Side-chain replacements in a minibinder against a TetR/AcrR family regulator

The target is a TetR/AcrR family transcriptional regulator C-terminal domain-containing protein from Eubacteriales.

Target sequence: MEQKKDLTKKLIAESFQSLLEKHPFDKITIRMITDQAGLIRPTFYNHFQDKYDLVEWIFSEDIVSEVDRLLQHGMQQEAIKFLFTGIHKNRKFYAKMLQVSGQNSLEEVLVRRLEELFRREITEKGIKDIPQNRVLNVTYVSRYYALGLATSIEAWLAGGDNEVSVDELTEAYEFLITHSIYDIINEGV

Starting minibinder sequence: SSSEEEFEALFQKGLRFVFRLMREANAEFKRRASRMSKEEKKRFLIDSAIDISAEVEERFGGNPILVLLLLGAVANYFLMLLIQVDAS

All structures and changes in binding described here are computational predictions, and none has been confirmed by measurement.

1. The first variant carries L69I, in the binder's third helix, where Leu69 rests against target Tyr140, Arg143, Tyr144 and Leu147. Swapped into the starting design, the replacement is predicted to impair binding, and the starting design remains the incumbent. Ile69 only grazes the target, and binder Asn76 loses its hydrogen bonds to target Thr151 and Ser152. In this background, a side chain that branches closer to the backbone seems to seat the helix less well.

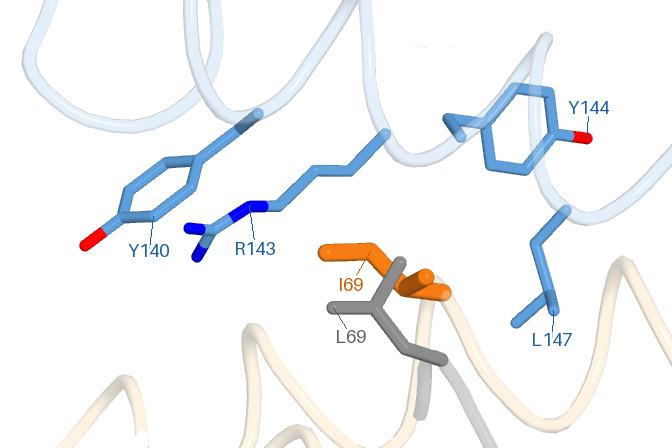
L69I near target Tyr140, Arg143, Tyr144 and Leu147, with the old side chain gray, the new one orange and target residues blue. In every panel, a dashed line is a polar contact in that particular model; the discussion ignores those that don't recur across predictions.

2. E8D shortens an acidic side chain in the binder's first helix, where Glu8 forms a salt bridge with target Arg143. Upon this replacement, the complex is predicted to form about as readily, and the incumbent stays. Asp8 makes the same bridge, which suggests that either length brings the charge within reach.

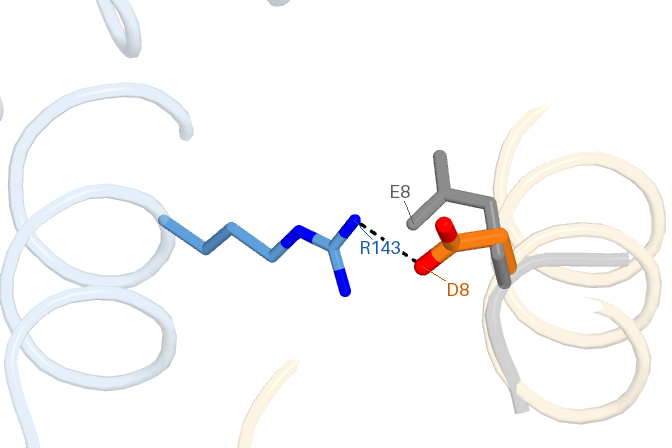
E8D beside target Arg143.

3. R16T removes a first-helix arginine that lies against target Glu108 and pairs with its charge. Under R16T, the modelled interface becomes neither appreciably stronger nor weaker, and the replacement is not kept. Thr16 has no lasting contact with the target, so the original salt bridge apparently adds little, as is common for ion pairs that compete with water.

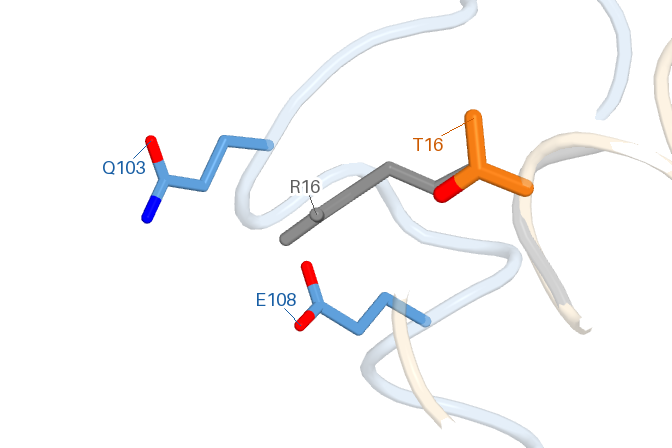
R16T with target Gln103 and Glu108.

4. L69M+A73T alters the third helix, where Leu69 meets target Tyr140, Arg143 and Tyr144 and shares target Leu147 with binder Ala73. Introduced into the binder, the pair lowers the predicted affinity and is set aside. Met69 retains only Tyr140 and Arg143, while Thr73 leans on target Thr151, which binder Tyr77 no longer covers. Extra bulk at position 73 may disturb the fit, although neither replacement is tested alone.

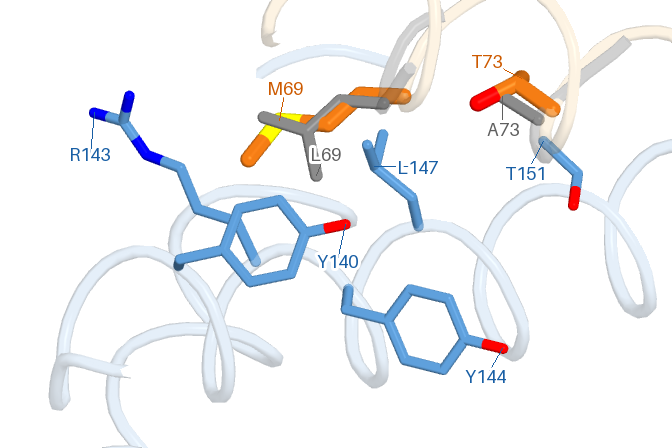
L69M+A73T among target Tyr140, Arg143, Tyr144, Leu147 and Thr151.

5. E8D+F19R shortens the partner of target Arg143 and replaces first-helix Phe19, which contacts target Glu107, Val111, Thr151 and Glu154. Should both replacements be made, recognition is expected to continue essentially unaltered, so the incumbent stands. Asp8 keeps its bridge, and Arg19 pairs with both glutamates and hydrogen-bonds to the Glu107 backbone. These polar gains plausibly offset the loss of aromatic packing.

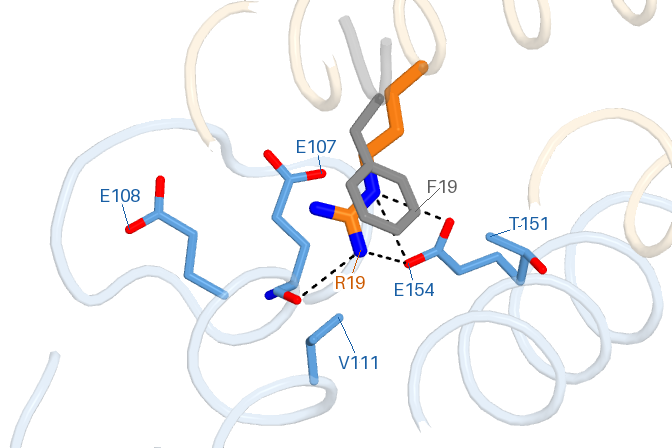
F19R facing target Glu107, Glu108, Val111, Thr151 and Glu154.

6. Q12M+F19Q+L68P replaces binder Gln12, which skims target Glu108; Phe19, which spans target Glu107, Val111, Thr151 and Glu154; and Leu68, which lies on target Tyr140. Swapped into the incumbent, the set impairs predicted binding and is dropped. Met12 settles against Glu108 and Gln19 touches Glu107 and hydrogen-bonds to Glu154, but Pro68 hardly reaches Tyr140. Losing the aromatic ring could be responsible, as could placing proline, which lacks a backbone amide hydrogen, in the third helix.

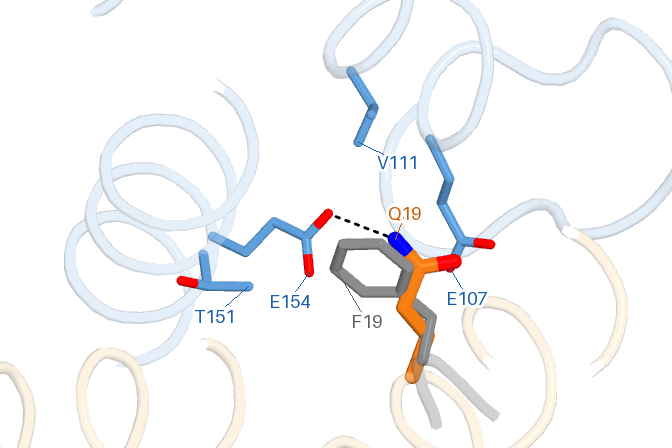
F19Q with target Glu107, Val111, Thr151 and Glu154.

7. E8W+M80K replaces binder Glu8, the partner of target Arg143, and third-helix Met80, which nestles against target Ser152, Ala155 and Leu169. Upon these replacements, the complex is predicted to form far less readily, and the incumbent is retained. The variant cannot be placed reliably on the target, so its contacts are unknown. A lost salt bridge and a charge introduced at a largely nonpolar site are both possible causes.

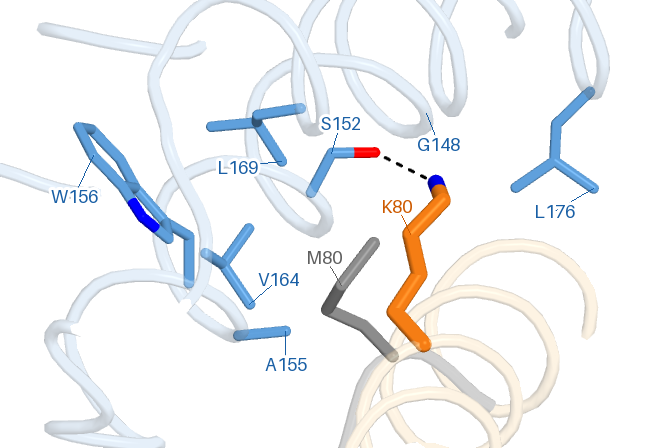
M80K and the surrounding target residues, including Ser152, Ala155, Trp156 and Leu169.

8. E8D+A73G+N76S shortens binder Glu8, paired with target Arg143; Ala73, against target Leu147; and Asn76, hydrogen-bonded to target Thr151, Ser152 and the Gly148 backbone. Under this combination, the predicted interface becomes stronger, and the variant becomes the incumbent. Asp8 holds its bridge, the Gly73 backbone hydrogen-bonds to Thr151, Ser76 sits against Gly148, and binder Met80 gains target Trp156. Smaller side chains may let the third helix settle closer, outweighing the lost hydrogen bonds and some lost packing. Since E8D alone is neutral, the gain probably involves positions 73 and 76, whose shares cannot be separated.

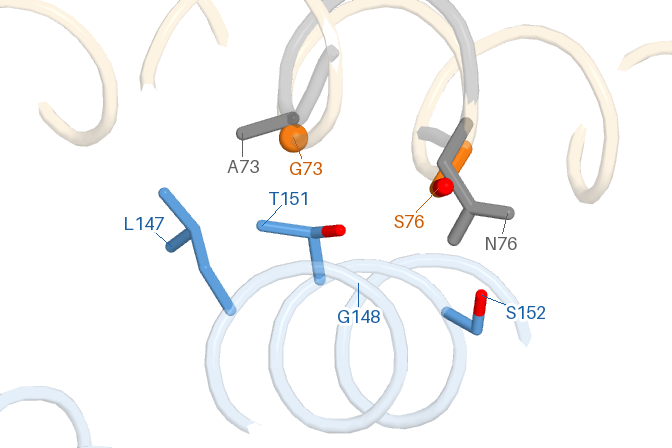
A73G+N76S opposite target Leu147, Gly148, Thr151 and Ser152.

9. R23Y replaces first-helix Arg23, which in the new incumbent touches target Gln99 and forms a salt bridge with target Glu107. Introduced into the binder, it compromises the computed affinity and is not kept. Tyr23 still meets Gln99 but cannot supply the ion pair, suggesting that positive charge matters here.

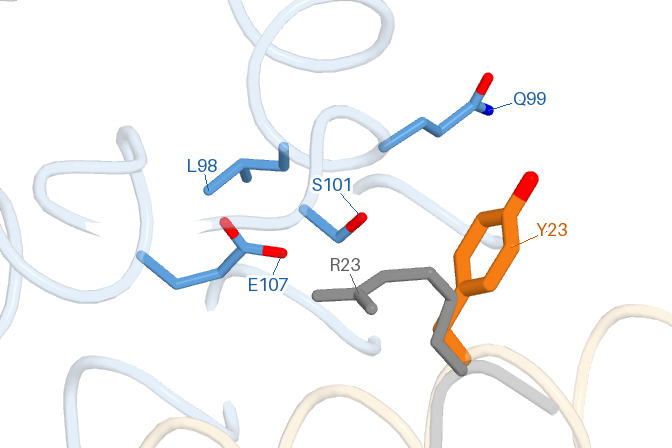
R23Y near target Leu98, Gln99, Ser101 and Glu107.

10. L15K+L69I replaces first-helix Leu15, which contacts target Val111 and Leu147, and binder Leu69, now against target Tyr140, Arg143 and Tyr144. Should both be made, recognition is predicted to improve, and the pair is carried forward. Lys15 keeps Val111 and adds a salt bridge to target Glu108, while Ile69 preserves the leucine's contacts. Binder Met22 also reaches target Thr151, and binder Arg23 gains target Ser101 and Glu154. Lysine plausibly suits a site where a nonpolar surface borders an acid. Isoleucine, unfavorable in variant 1, may fit better alongside binder Gly73 and Ser76, or its cost may simply be outweighed.

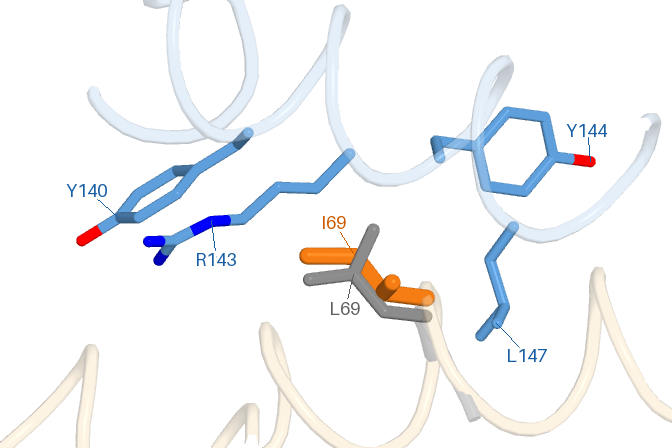
L69I against target Tyr140, Arg143, Tyr144 and Leu147.

11. R23K exchanges one basic residue for another, where binder Arg23 touches target Gln99, hydrogen-bonds to target Ser101 and the Leu98 backbone, and pairs with target Glu107 and Glu154. Swapped into the incumbent, it boosts predicted binding and is adopted. Lys23 keeps only the Leu98 hydrogen bond and the Glu107 salt bridge, so the contacts do not explain the gain.

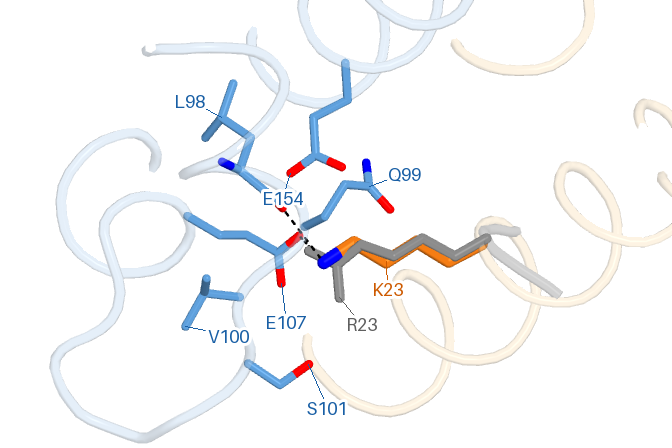
R23K amid target residues including Leu98, Gln99, Ser101, Glu107 and Glu154.

12. R16S+F19W+L81F replaces binder Arg16, paired with target Glu108; Phe19, set among target Glu107, Val111, Leu147, Thr151 and Glu154; and third-helix Leu81, on target Ala155. Upon these replacements, the complex is expected to form much less readily, and none is kept. Ser16 scarcely reaches Glu108, Trp19 trades Val111 and Leu147 for target Ala150, and Phe81 adds target Ala158. Because Arg16 is dispensable in variant 3, the bulkier aromatic residues are the likelier cause, though neither is isolated.

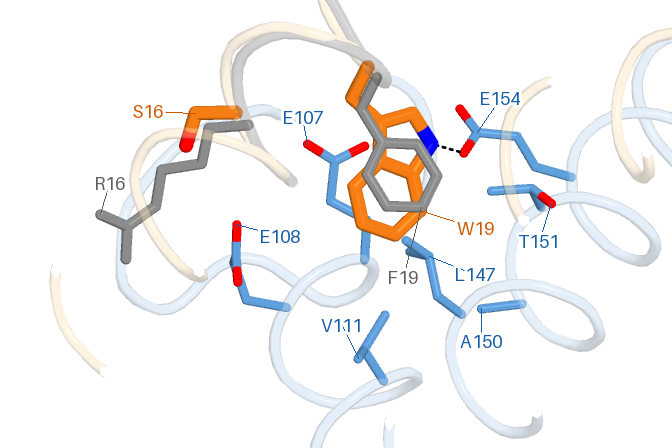
R16S+F19W with target residues including Glu108, Val111, Leu147 and Ala150.

13. K23A+L70W removes the binder lysine that engages target Glu107 and the Leu98 backbone, and enlarges third-helix Leu70, which only brushes target Leu147. Under this pair, the modelled interface becomes far weaker, and the incumbent stays. Ala23 makes no persistent contact, and Trp70 is no more engaged than the leucine. The missing charge probably contributes, as in variant 9, and tryptophan may also be hard to accommodate.

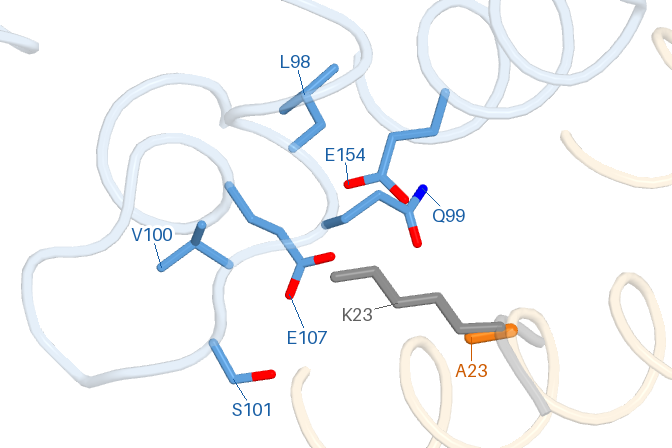
K23A near target Leu98, Ser101, Glu107 and Glu154.

14. D8E+K23D restores the longer acid opposite target Arg143 and reverses the charge of binder Lys23, the partner of target Leu98 and Glu107. Introduced together, the replacements severely compromise the predicted affinity and are discarded. Glu8 maintains its salt bridge, whereas Asp23 places a negative charge close to target Glu107 and Glu154. Repulsion there is the most likely explanation.

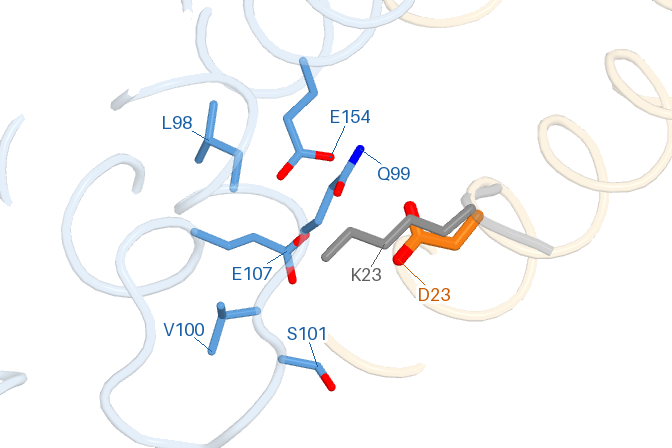
K23D beside target Leu98, Ser101, Glu107 and Glu154.

15. K23D alone replaces the same lysine, bonded to target Leu98 and Glu107, while binder Asp8 stays. Should it be made, recognition is predicted to deteriorate, so Lys23 is retained. Asp23 again lies near target Glu107 and Glu154, consistent with repulsion. The loss is milder than in variant 14, hinting that Asp8 is preferable to Glu8 in this background, although the contacts show no reason why.

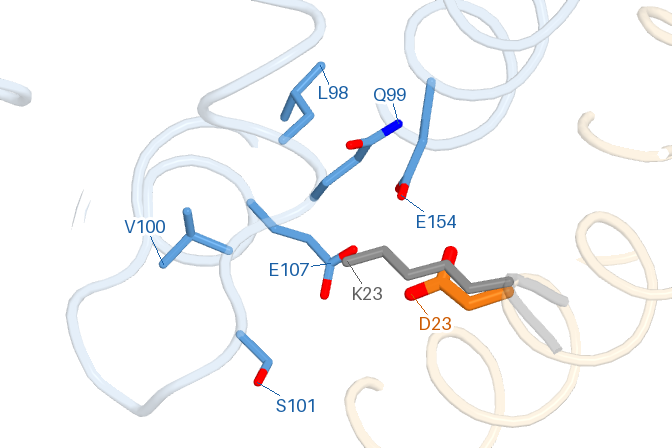
K23D with target Leu98, Gln99, Val100, Ser101, Glu107 and Glu154.

16. I65V+L68F alters third-helix Ile65, which rests on target Val135 and Tyr140, and binder Leu68, now in glancing contact with target Tyr144. Swapped into the incumbent, the pair leaves predicted binding about the same and is not adopted. Val65 keeps the isoleucine's partners, and Phe68 lies more fully against Tyr144. This region seems tolerant of different nonpolar shapes, unless opposing effects cancel.

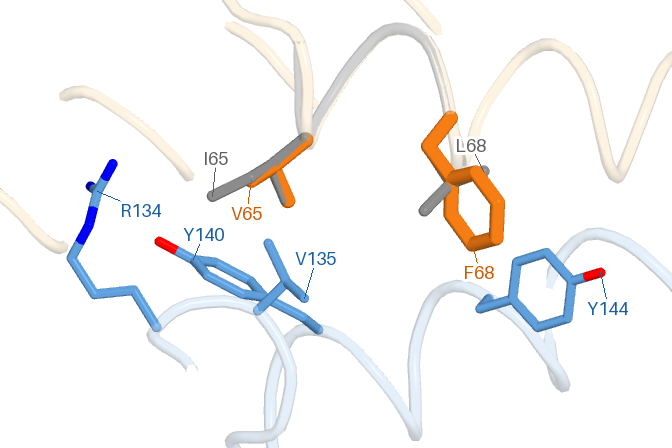
I65V+L68F near target Arg134, Val135, Tyr140 and Tyr144.

17. F19L+K23E+I65L replaces binder Phe19, with its broad contact around target Val111 and Thr151; Lys23, bonded to target Leu98 and Glu107; and Ile65, on target Val135 and Tyr140. Upon these replacements, the complex is predicted to form far less readily, and the incumbent stands. Leu65 preserves its contacts, but Leu19 reaches only Glu107, and Glu23 finds no stable partner. Reduced packing at position 19 may compound the charge reversal at position 23.

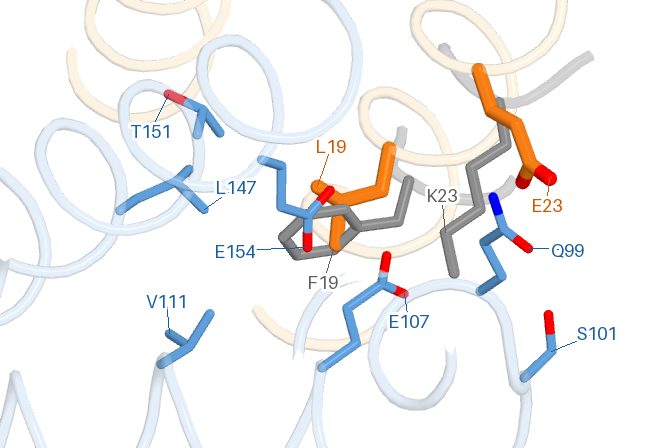
F19L+K23E facing target residues including Glu107, Val111, Thr151 and Glu154.

18. K15R+L70A replaces binder Lys15, which lies on target Val111 and pairs with target Glu108, and trims binder Leu70, at the fringe of target Leu147. Under this pair, the computed interface becomes weaker, and neither replacement is kept. Arg15 retains the lysine's partners and adds Leu147, while Ala70 remains marginal, so the contacts do not account for the loss. Leu70 might instead support the binder's own fold.

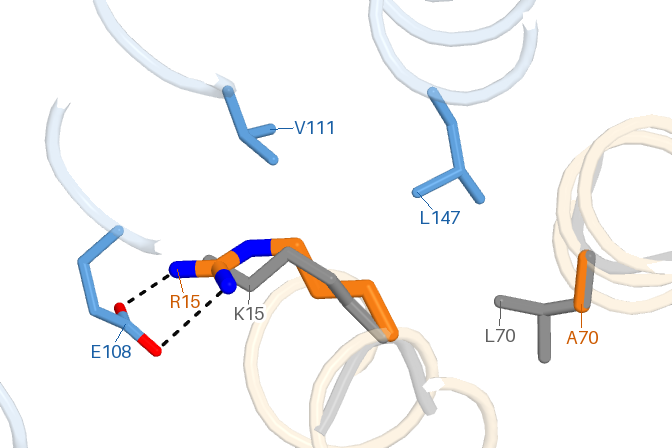
K15R+L70A with target Glu108, Val111 and Leu147.

The best design overall is variant 11, which carries E8D+L15K+R23K+L69I+A73G+N76S. It is predicted to bind far better than the starting design, and its interface is modelled with confidence.

Final sequence: SSSEEEFDALFQKGKRFVFRLMKEANAEFKRRASRMSKEEKKRFLIDSAIDISAEVEERFGGNPILVLILLGGVASYFLMLLIQVDAS

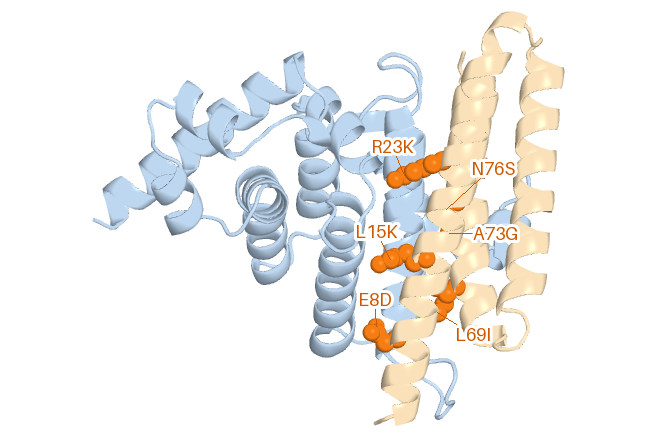
The whole final complex, with the target pale blue, the binder pale orange and side chains that differ from the start as orange spheres.

On the binder's first helix, the predictions favor charges that complement the target: an acid at position 8 for target Arg143, and lysines at 15 and 23 for target Glu108 and Glu107. The evidence is clearest at position 23, where lysine outperforms arginine, and tyrosine or aspartate weakens predicted binding. The salt bridge from binder Arg16 appears dispensable. Binder Phe19 provides broad packing across target Val111, Leu147 and Thr151. Arginine is tolerated in its place, whereas glutamine, leucine and tryptophan occur only in unfavorable combinations.

On the third helix, the predictions favor nonpolar residues at 65 and 69 around target Tyr140, and small residues at 73 and 76 opposite target Thr151 and Gly148. Binder Tyr77, Met80, Leu81 and Gln84 complete the modelled interface around target Ala155 and Trp156. The main thing to avoid is removing or reversing the positive charge at position 23. With less certainty, because they are tested only in combination, the predictions also disfavor tryptophan at 8, proline at 68, large size changes at 70, added bulk at 73 or 81, and lysine at 80.